# An antibody Fv against the molybdopterin synthase sulfur carrier subunit

Target sequence: MIKVLFFAQTRELVGVDELQLDGEFDTVEAVRCHLVAQEGKWDLALEEGKLLAAVNQSIVPLEHPIQSGDEVAFFPPVTGG

Starting Fv: VH: QVQLQESGPGLVKPSETLSLTCTVSGFNISDYGWHWVRQAPGKGLEWLGVIYTETYPLYNTPFTSRLTISVDTSKNQFSLKLSSVTAADTAVYYCARDDYFTLDHWGQGTLVTVSS VL: EIVLTQSPDFQSVTPKEKVTITCRASQSVNDFLHWYQQKPDQSPKLLIKHATTLESGIPSRFSGSGSGTDFTLTINSLEAEDAATYYCQQSQQLRSTFGQGTKLEIK

Computed backbone of the complex, before any changes:
């Protein structure tokens, strides 16, 4: 069970603050791919290469490992001042 | 012109609640994270907390039992409440904008004195 | 908690000198390390973001270097107006921390 959080512009695009995901996800990228596979707003909001992520409130690369009970947060990249 | 401005009482009695508001101009408050930072007289900067969404504040660990940070999107404001204050809470309080994990805009700061 | 230790705590400096301030993190902060300047009775001002990127409007005599745990702020030719206290800040953890500060004064 993984809690997924969405902040700032990412939250605005997906329309929710958080999700609970059942299943096994090895990395943050695996979570991203699972959500993007649902297409539509998820594809745009979670675009690879612009996305920043945190696991348990520490910023990590998308290949960072995760385990059951972790909290994964997605942030948009810098959009300018 | 973009401005962050702290407001609230400059004097608070011990054991009461310190309450401050930061008014944001020139930005949509929902697009950024918002921080509170304080500085006791003659001391360094102390990070208090951040709010990223109305339902997701994060607090500096020693303050988790006393500190509340909240946002009012309709007024484009965010606020700080610090309960059960003592003289040790006397400080200049700053609000600041989080953009890409930097504090790129700061308010002018407001001195809050905790005294009988 | 990530502790940031700056060195030195205080330095008396002469105009035109090259000045170096260091910040050491207790664990890796990657490039999520930022530098701020605070002049007396003023708000802090962002100087360097993400270890090396100069903030818009900041003079080019300021530069930042480092990654991971060891970071340096350099002022290549000190001006009198650079007398201030300098802070490093990490945002690798969302619960951010500041270094203790480095005060520069003019001799």
């Amino acid at each position: 069970m993984i809690k997924v959080l969405f902040f700032a512009q990412t939250r605005e695009l997906v329309g929710v603050d958080e999700l609970q995901l059942d299943g096994e996800f090895d990395t943050v990228e695996a979570v991203r791919c699972h959500l993007v596979a649902q297409e539509g707003k998820w594809d745009l909001a979670l675009e690879e290469g612009k996305l920043l992520a945190a696991v348990n409130q520490s910023i990590v690369p998308l290949e960072h490992p995760i385990q059951s009970g972790d909290e994964v947060a997605f942030f948009p990249p810098v959009t300018g001042g | 012109q973009v401005q962050l401005q702290e407001s609230g009482p400059g004097l608070v009695k011990p054991s009461e609640t310190l309450s401050l508001t930061c008014t944001v101009s020139g930005f949509n408050i929902s697009d950024y994270g918002w921080h509170w930072v304080r500085q006791a007289p003659g001391k360094g900067l102390e990070w208090l907390g951040v709010i990223y969404t109305e339902t997701y504040p994060l607090y500096n660990t020693p303050f988790t039992s006393r500190l509340t940070i909240s946002v009012d999107t309709s007024k484009n404001q965010f606020s700080l409440k610090l309960s059960s204050v003592t003289a040790a809470d006397t400080a200049v309080y700053y609000c600041a904008r989080d953009d890409y994990f930097t504090l790129d805009h700061w308010g002018q700061g407001t001195l809050v004195t905790v005294s009988s | 908690e990530i502790v940031l230790t700056q060195s030195p705590d205080f330095q008396s400096v002469t105009p035109k000198e090259k000045v170096t301030i260091t910040c050491r993190a207790s664990q890796s902060v990657n490039d999520f390390l930022h530098w701020y300047q605070q002049k007396p009775d003023q708000s802090p001002k962002l100087l360097i973001k993400h270890a090396t990127t100069l903030e818009s409007g900041i003079p080019s005599r300021f530069s930042g270097s480092g990654s991971g745990t060891d970071f340096t702020l350099t002022i290549n030719s000190l001006e009198a107006e650079d007398a201030a206290t300098y802070y490093c800040q990490q945002s690798q953890q969302l619960r951010s921390t500041f270094g203790q500060g480095t005060k520069l004064e003019i001799k």

The site on the sulfur carrier subunit includes strand residues L5, F7, L52 and E71, loop residues Q57, I59, F75 and V78, and a helix bearing Q9, R11 and E12. Binder residues are labelled heavy or light, and numbering is sequential along each chain.

All structures and outcomes are computed rather than measured, so read each binding effect as a prediction. Each candidate is built on, and compared with, the incumbent, the best design so far.

## Heavy CDR-H3 and CDR-H2

The first candidate carries heavy D99->P, where the aspartate only grazes target V78. The substitution is expected to leave binding about unchanged. Proline grazes V78 too, and although heavy Y56 loses its hydrogen bond to target Q57, no clear cost appears. The starting design remains the incumbent.

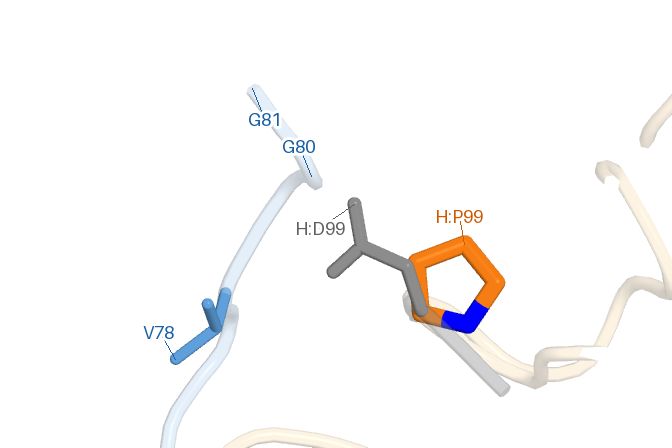
Heavy D99->P near target V78, G80 and G81, with the old side chain gray, the new one orange and target residues blue. Each close-up shows one of several predicted models, with close polar atoms joined by dashes; the text goes by what most predictions agree on, which may be fewer bonds.

Heavy E54->P replaces a glutamate with no lasting target contact. Carrying it, the Fv is predicted to bind more strongly and becomes the incumbent. Proline brushes target R11 and D17, while heavy S30 meets target E12 and heavy D99 hydrogen-bonds to target T79. It may stiffen the loop, or help by removing a negative charge near D17.

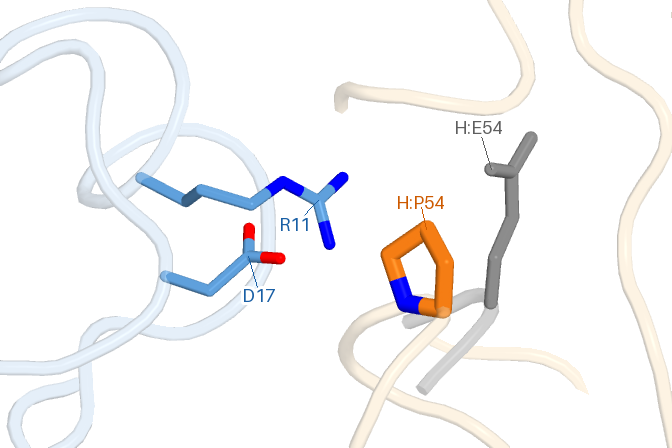
Heavy E54->P beside target R11 and D17.

The next candidate pairs heavy T53->S with heavy Y100->Q. The threonine rests on target F7 and R11, the tyrosine on target L52 and V78. Predicted binding improves, and both substitutions are carried forward. Serine keeps both neighbours, glutamine keeps only V78, and heavy T55 loses a hydrogen bond to target D17. These contacts do not explain the gain, and neither substitution can take sole credit.

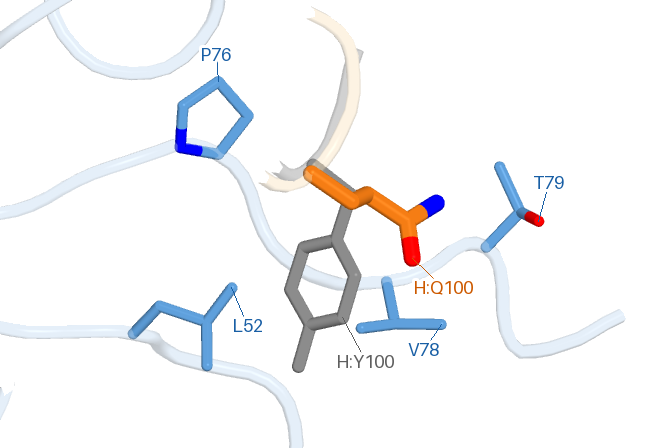
Heavy Y100->Q among target L52, P76, V78 and T79.

## Around target Q57 and I59

Heavy Y56->Q comes with light Q92->F. The tyrosine lies against target L5, F7 and E71 and hydrogen-bonds to Q57 and E71; light Q92 hydrogen-bonds to the backbone of target I59. The pair is expected to weaken the complex greatly. No reliable bound arrangement emerges, so loss of these interactions is only a plausible cause.

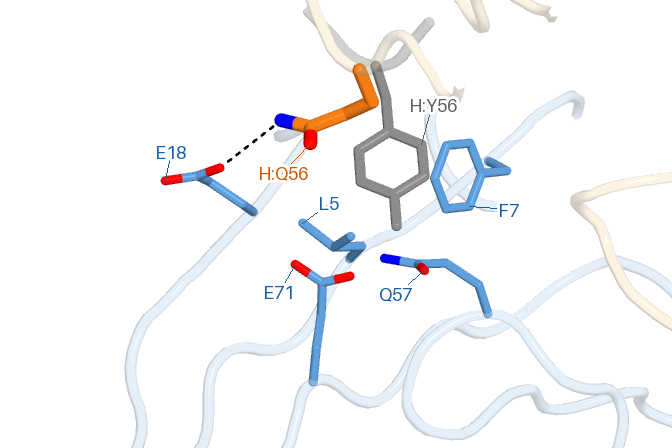
Heavy Y56->Q with target L5, F7, Q57 and E71.

Light Q93->H changes a CDR-L3 residue that skims target Q57 and S58. This candidate is predicted to bind much like the incumbent, which stays. Histidine settles against Q57, but the closer contact apparently adds little.

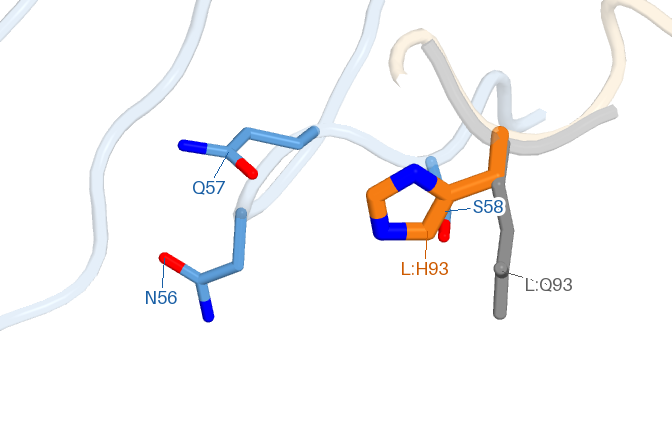
Light Q93->H beside target N56, Q57 and S58.

Heavy Y56->E and heavy L58->Q replace the tyrosine over target L5 and F7 and a leucine resting on target Q57. Predicted binding deteriorates sharply, and the Fv cannot be placed with confidence. Glutamate may be repelled by target E71, and both substitutions remove nonpolar surface, but their effects cannot be separated.

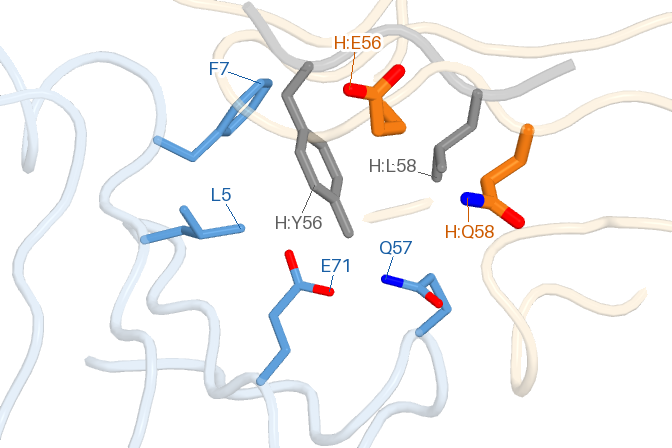
Heavy Y56->E and L58->Q with target L5, F7, Q57 and E71.

Heavy F101->Y is combined with light Q93->N. The phenylalanine sits against target L52, I59 and F75, while the glutamine skims target Q57 and S58. A much weaker complex is expected. Tyrosine keeps those hydrophobic neighbours and adds target V78; asparagine brushes Q57. Heavy S30 and Q100 gain hydrogen bonds, but heavy D31 approaches the like charge of target E12. Burying a hydroxyl among nonpolar groups may be costly, though this pair does not isolate that effect.

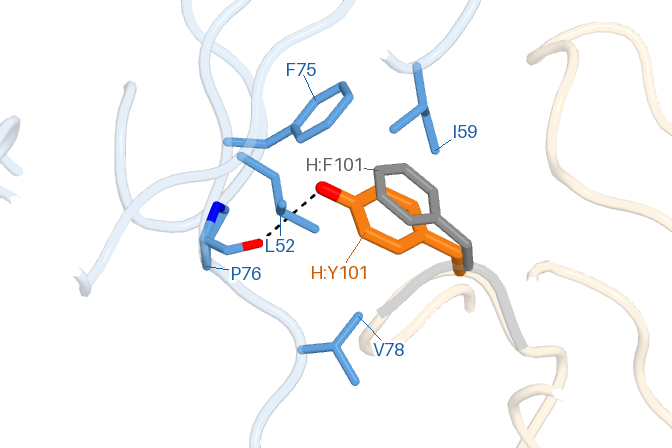
Heavy F101->Y among target L52, I59, F75 and V78.

## The helix, target D17 and the hydrophobic patch

Heavy T55->V alters a CDR-H2 threonine in marginal contact with target D17. Carrying it, the Fv is predicted to bind about as well as the incumbent, which is kept. Valine leans on D17, heavy P54 leans on target R11, and heavy D31 and Y52 gain backbone hydrogen bonds to target Q9 and A8, respectively. Extra contacts evidently need not improve the prediction.

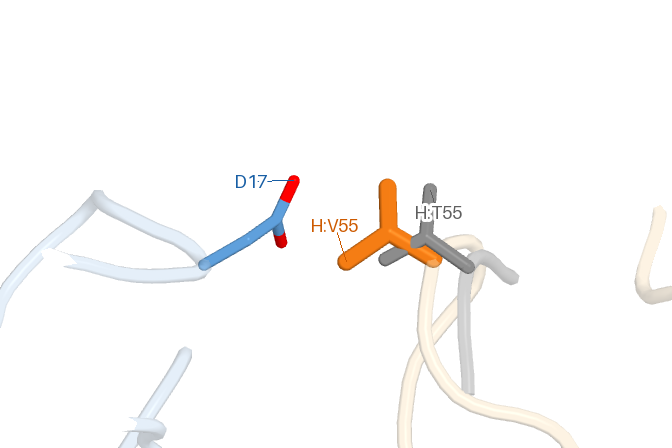
Heavy T55->V next to target D17.

Heavy D31->L and heavy L58->T change residues lying against target Q9 and Q57, respectively. Modelled binding holds roughly steady, and neither is retained. The new leucine contacts target Q9 and E12 and forms a backbone hydrogen bond with Q9. Threonine scarcely reaches Q57, and light R95 loses its hydrogen bond there. Gains at the helix may offset losses at the loop.

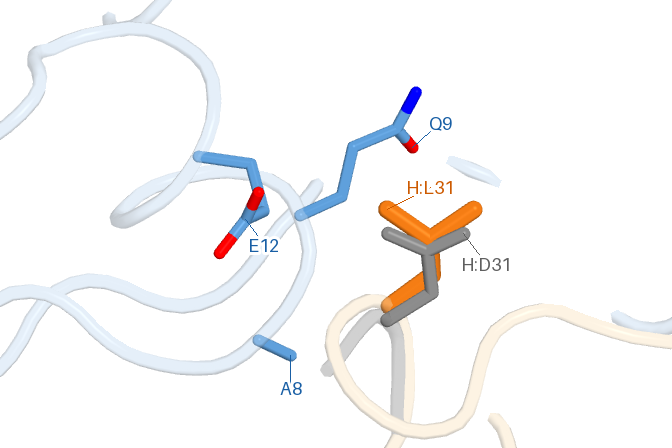
Heavy D31->L beside target A8, Q9 and E12.

Heavy T55->D accompanies heavy F101->Y, replacing the threonine near target D17 and the ring on target L52, I59 and F75. The pair is expected to weaken the complex severely. Aspartate brings a like charge close to D17, while tyrosine keeps the ring's neighbours. Repulsion may contribute, but a second large loss involving this tyrosine casts suspicion on its hydroxyl.

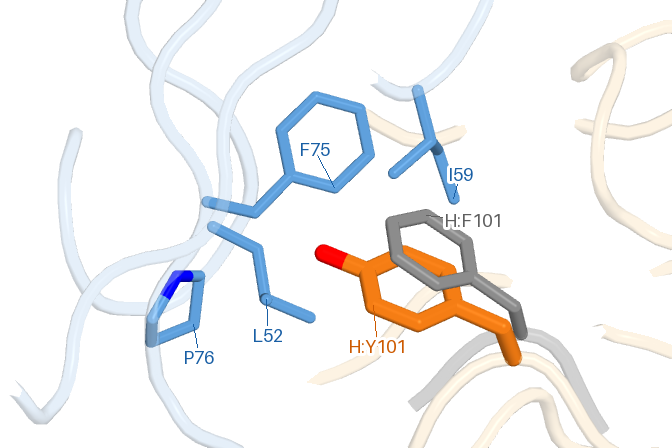
Heavy F101->Y with target L52, I59, F75 and P76.

## Heavy CDR-H1 and light CDR-L3

Heavy S30->N lengthens a side chain that touches target E12. This candidate is predicted to bind much like the incumbent and does not replace it. Asparagine keeps that contact and adds a backbone hydrogen bond with target R11, which may merely substitute for one with water.

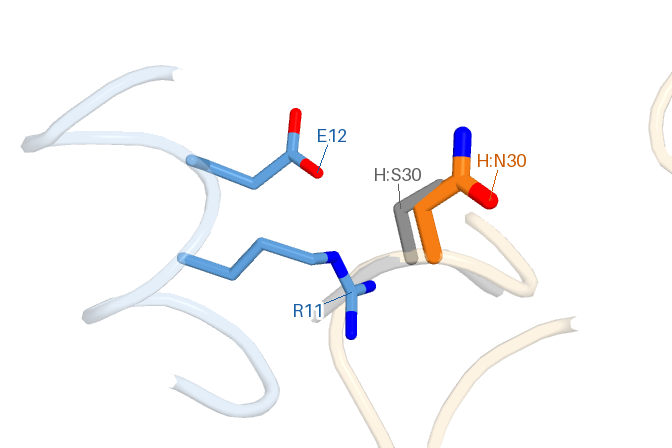
Heavy S30->N beside target R11 and E12.

Light R95->P replaces an arginine that hydrogen-bonds to target Q57. Predicted binding deteriorates steeply. Proline makes no sustained target contact, heavy Y56 loses its bond to Q57 and its packing against target E71, and light L94 parts from target F75. The spread of these losses suggests that proline distorts CDR-L3, or that arginine helps organize its neighbours.

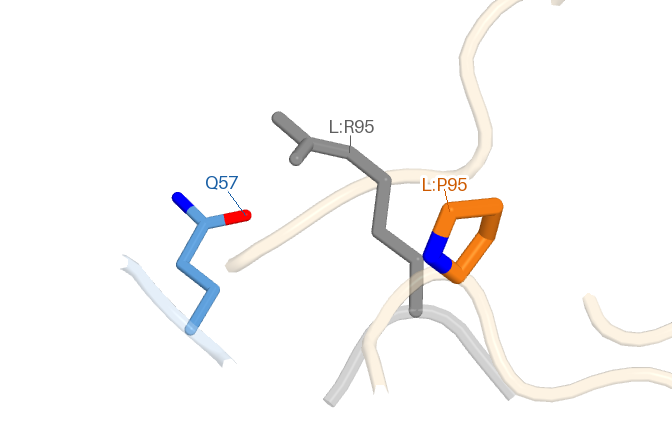
Light R95->P near target Q57.

Heavy D31->S shortens the residue resting on target Q9. It is expected to leave the complex about as stable, so the incumbent stands. Serine only brushes target A8, Q9 and E12. Together with the earlier leucine, this suggests a tolerant position.

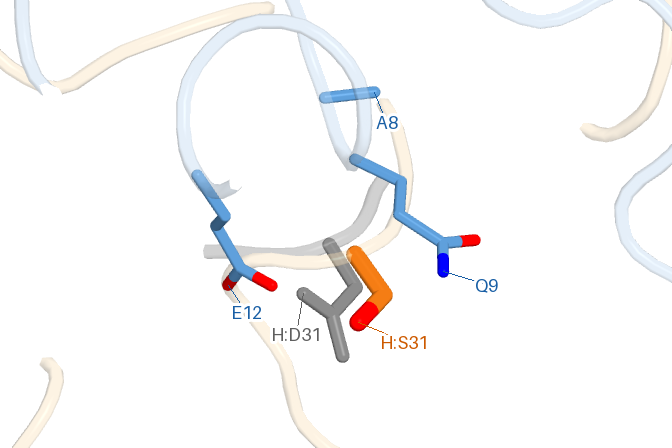
Heavy D31->S with target A8, Q9 and E12.

## Facing the target's strands

Heavy Y32->N replaces a ring that grazes target A8, and heavy Y56->F removes the hydroxyl that bonds to target Q57 and E71. Carrying both, the Fv is predicted to be a weaker binder than the incumbent. Asparagine still grazes A8. Phenylalanine stays on target L5 and F7 but loses the hydrogen bonds and the E71 contact. The missing hydroxyl is the likelier cause, although the asparagine may contribute.

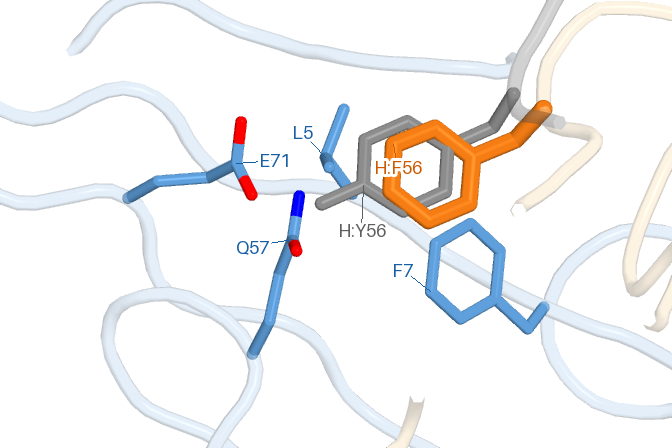
Heavy Y56->F with target L5, F7, Q57 and E71.

Heavy F101->L exchanges the ring on target L52, I59 and F75 for a branched aliphatic chain. Predicted binding improves, making this the incumbent. Leucine keeps the same neighbours, heavy D31 and Y52 gain backbone hydrogen bonds to target Q9 and A8, and heavy P54 settles on target R11. A smaller nonpolar side chain may let the heavy chain seat more closely.

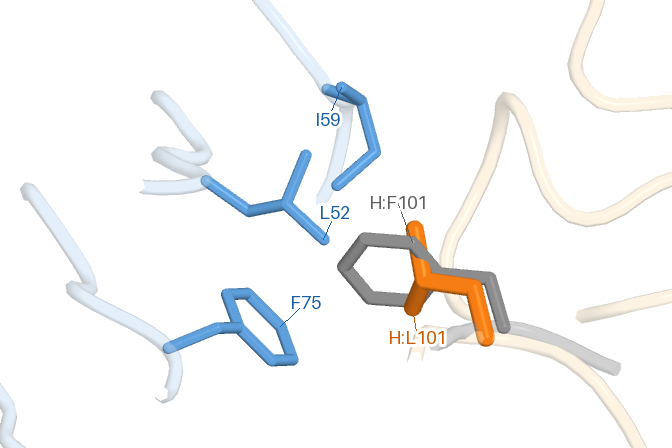
Heavy F101->L among target L52, I59 and F75.

## The whole interface

The best design carries heavy T53->S, E54->P, Y100->Q and F101->L, and is predicted to bind far better than the start.

Final Fv: VH: QVQLQESGPGLVKPSETLSLTCTVSGFNISDYGWHWVRQAPGKGLEWLGVIYSPTYPLYNTPFTSRLTISVDTSKNQFSLKLSSVTAADTAVYYCARDDQLTLDHWGQGTLVTVSS VL: EIVLTQSPDFQSVTPKEKVTITCRASQSVNDFLHWYQQKPDQSPKLLIKHATTLESGIPSRFSGSGSGTDFTLTINSLEAEDAATYYCQQSQQLRSTFGQGTKLEIK

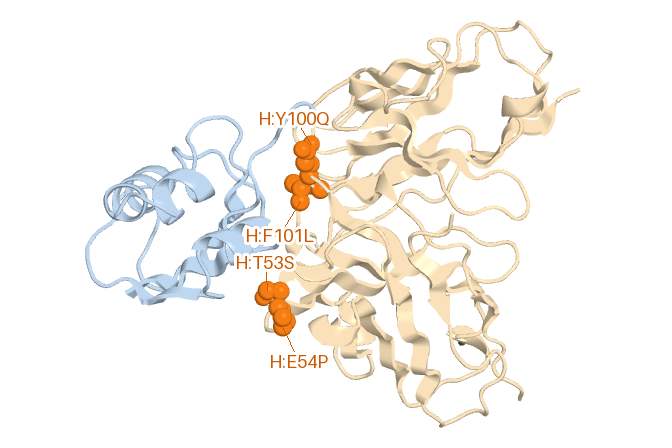
The final complex, with the target pale blue, the binder pale orange and side chains that differ from the start as orange spheres.

The predictions favor a nonpolar side chain at heavy 101 against target L52, I59 and F75, with leucine ahead of phenylalanine. They favor keeping tyrosine at heavy 56, whose ring covers target L5 and F7 while its hydroxyl reaches Q57 and E71, and arginine at light 95, also bonded to Q57. Light Q92 and L94 hold the backbone of the same target loop, and heavy Y52 rests on target F7 and F75, though none of these is tested alone.

Proline is favored at heavy 54, as is the pairing of heavy S53 and Q100, while heavy 30, 31 and 99 tolerate the replacements tried. The predictions argue against proline at light 95 and, on evidence from paired substitutions only, against replacing heavy Y56, putting tyrosine at heavy 101, or placing acidic side chains beside target D17 or E71.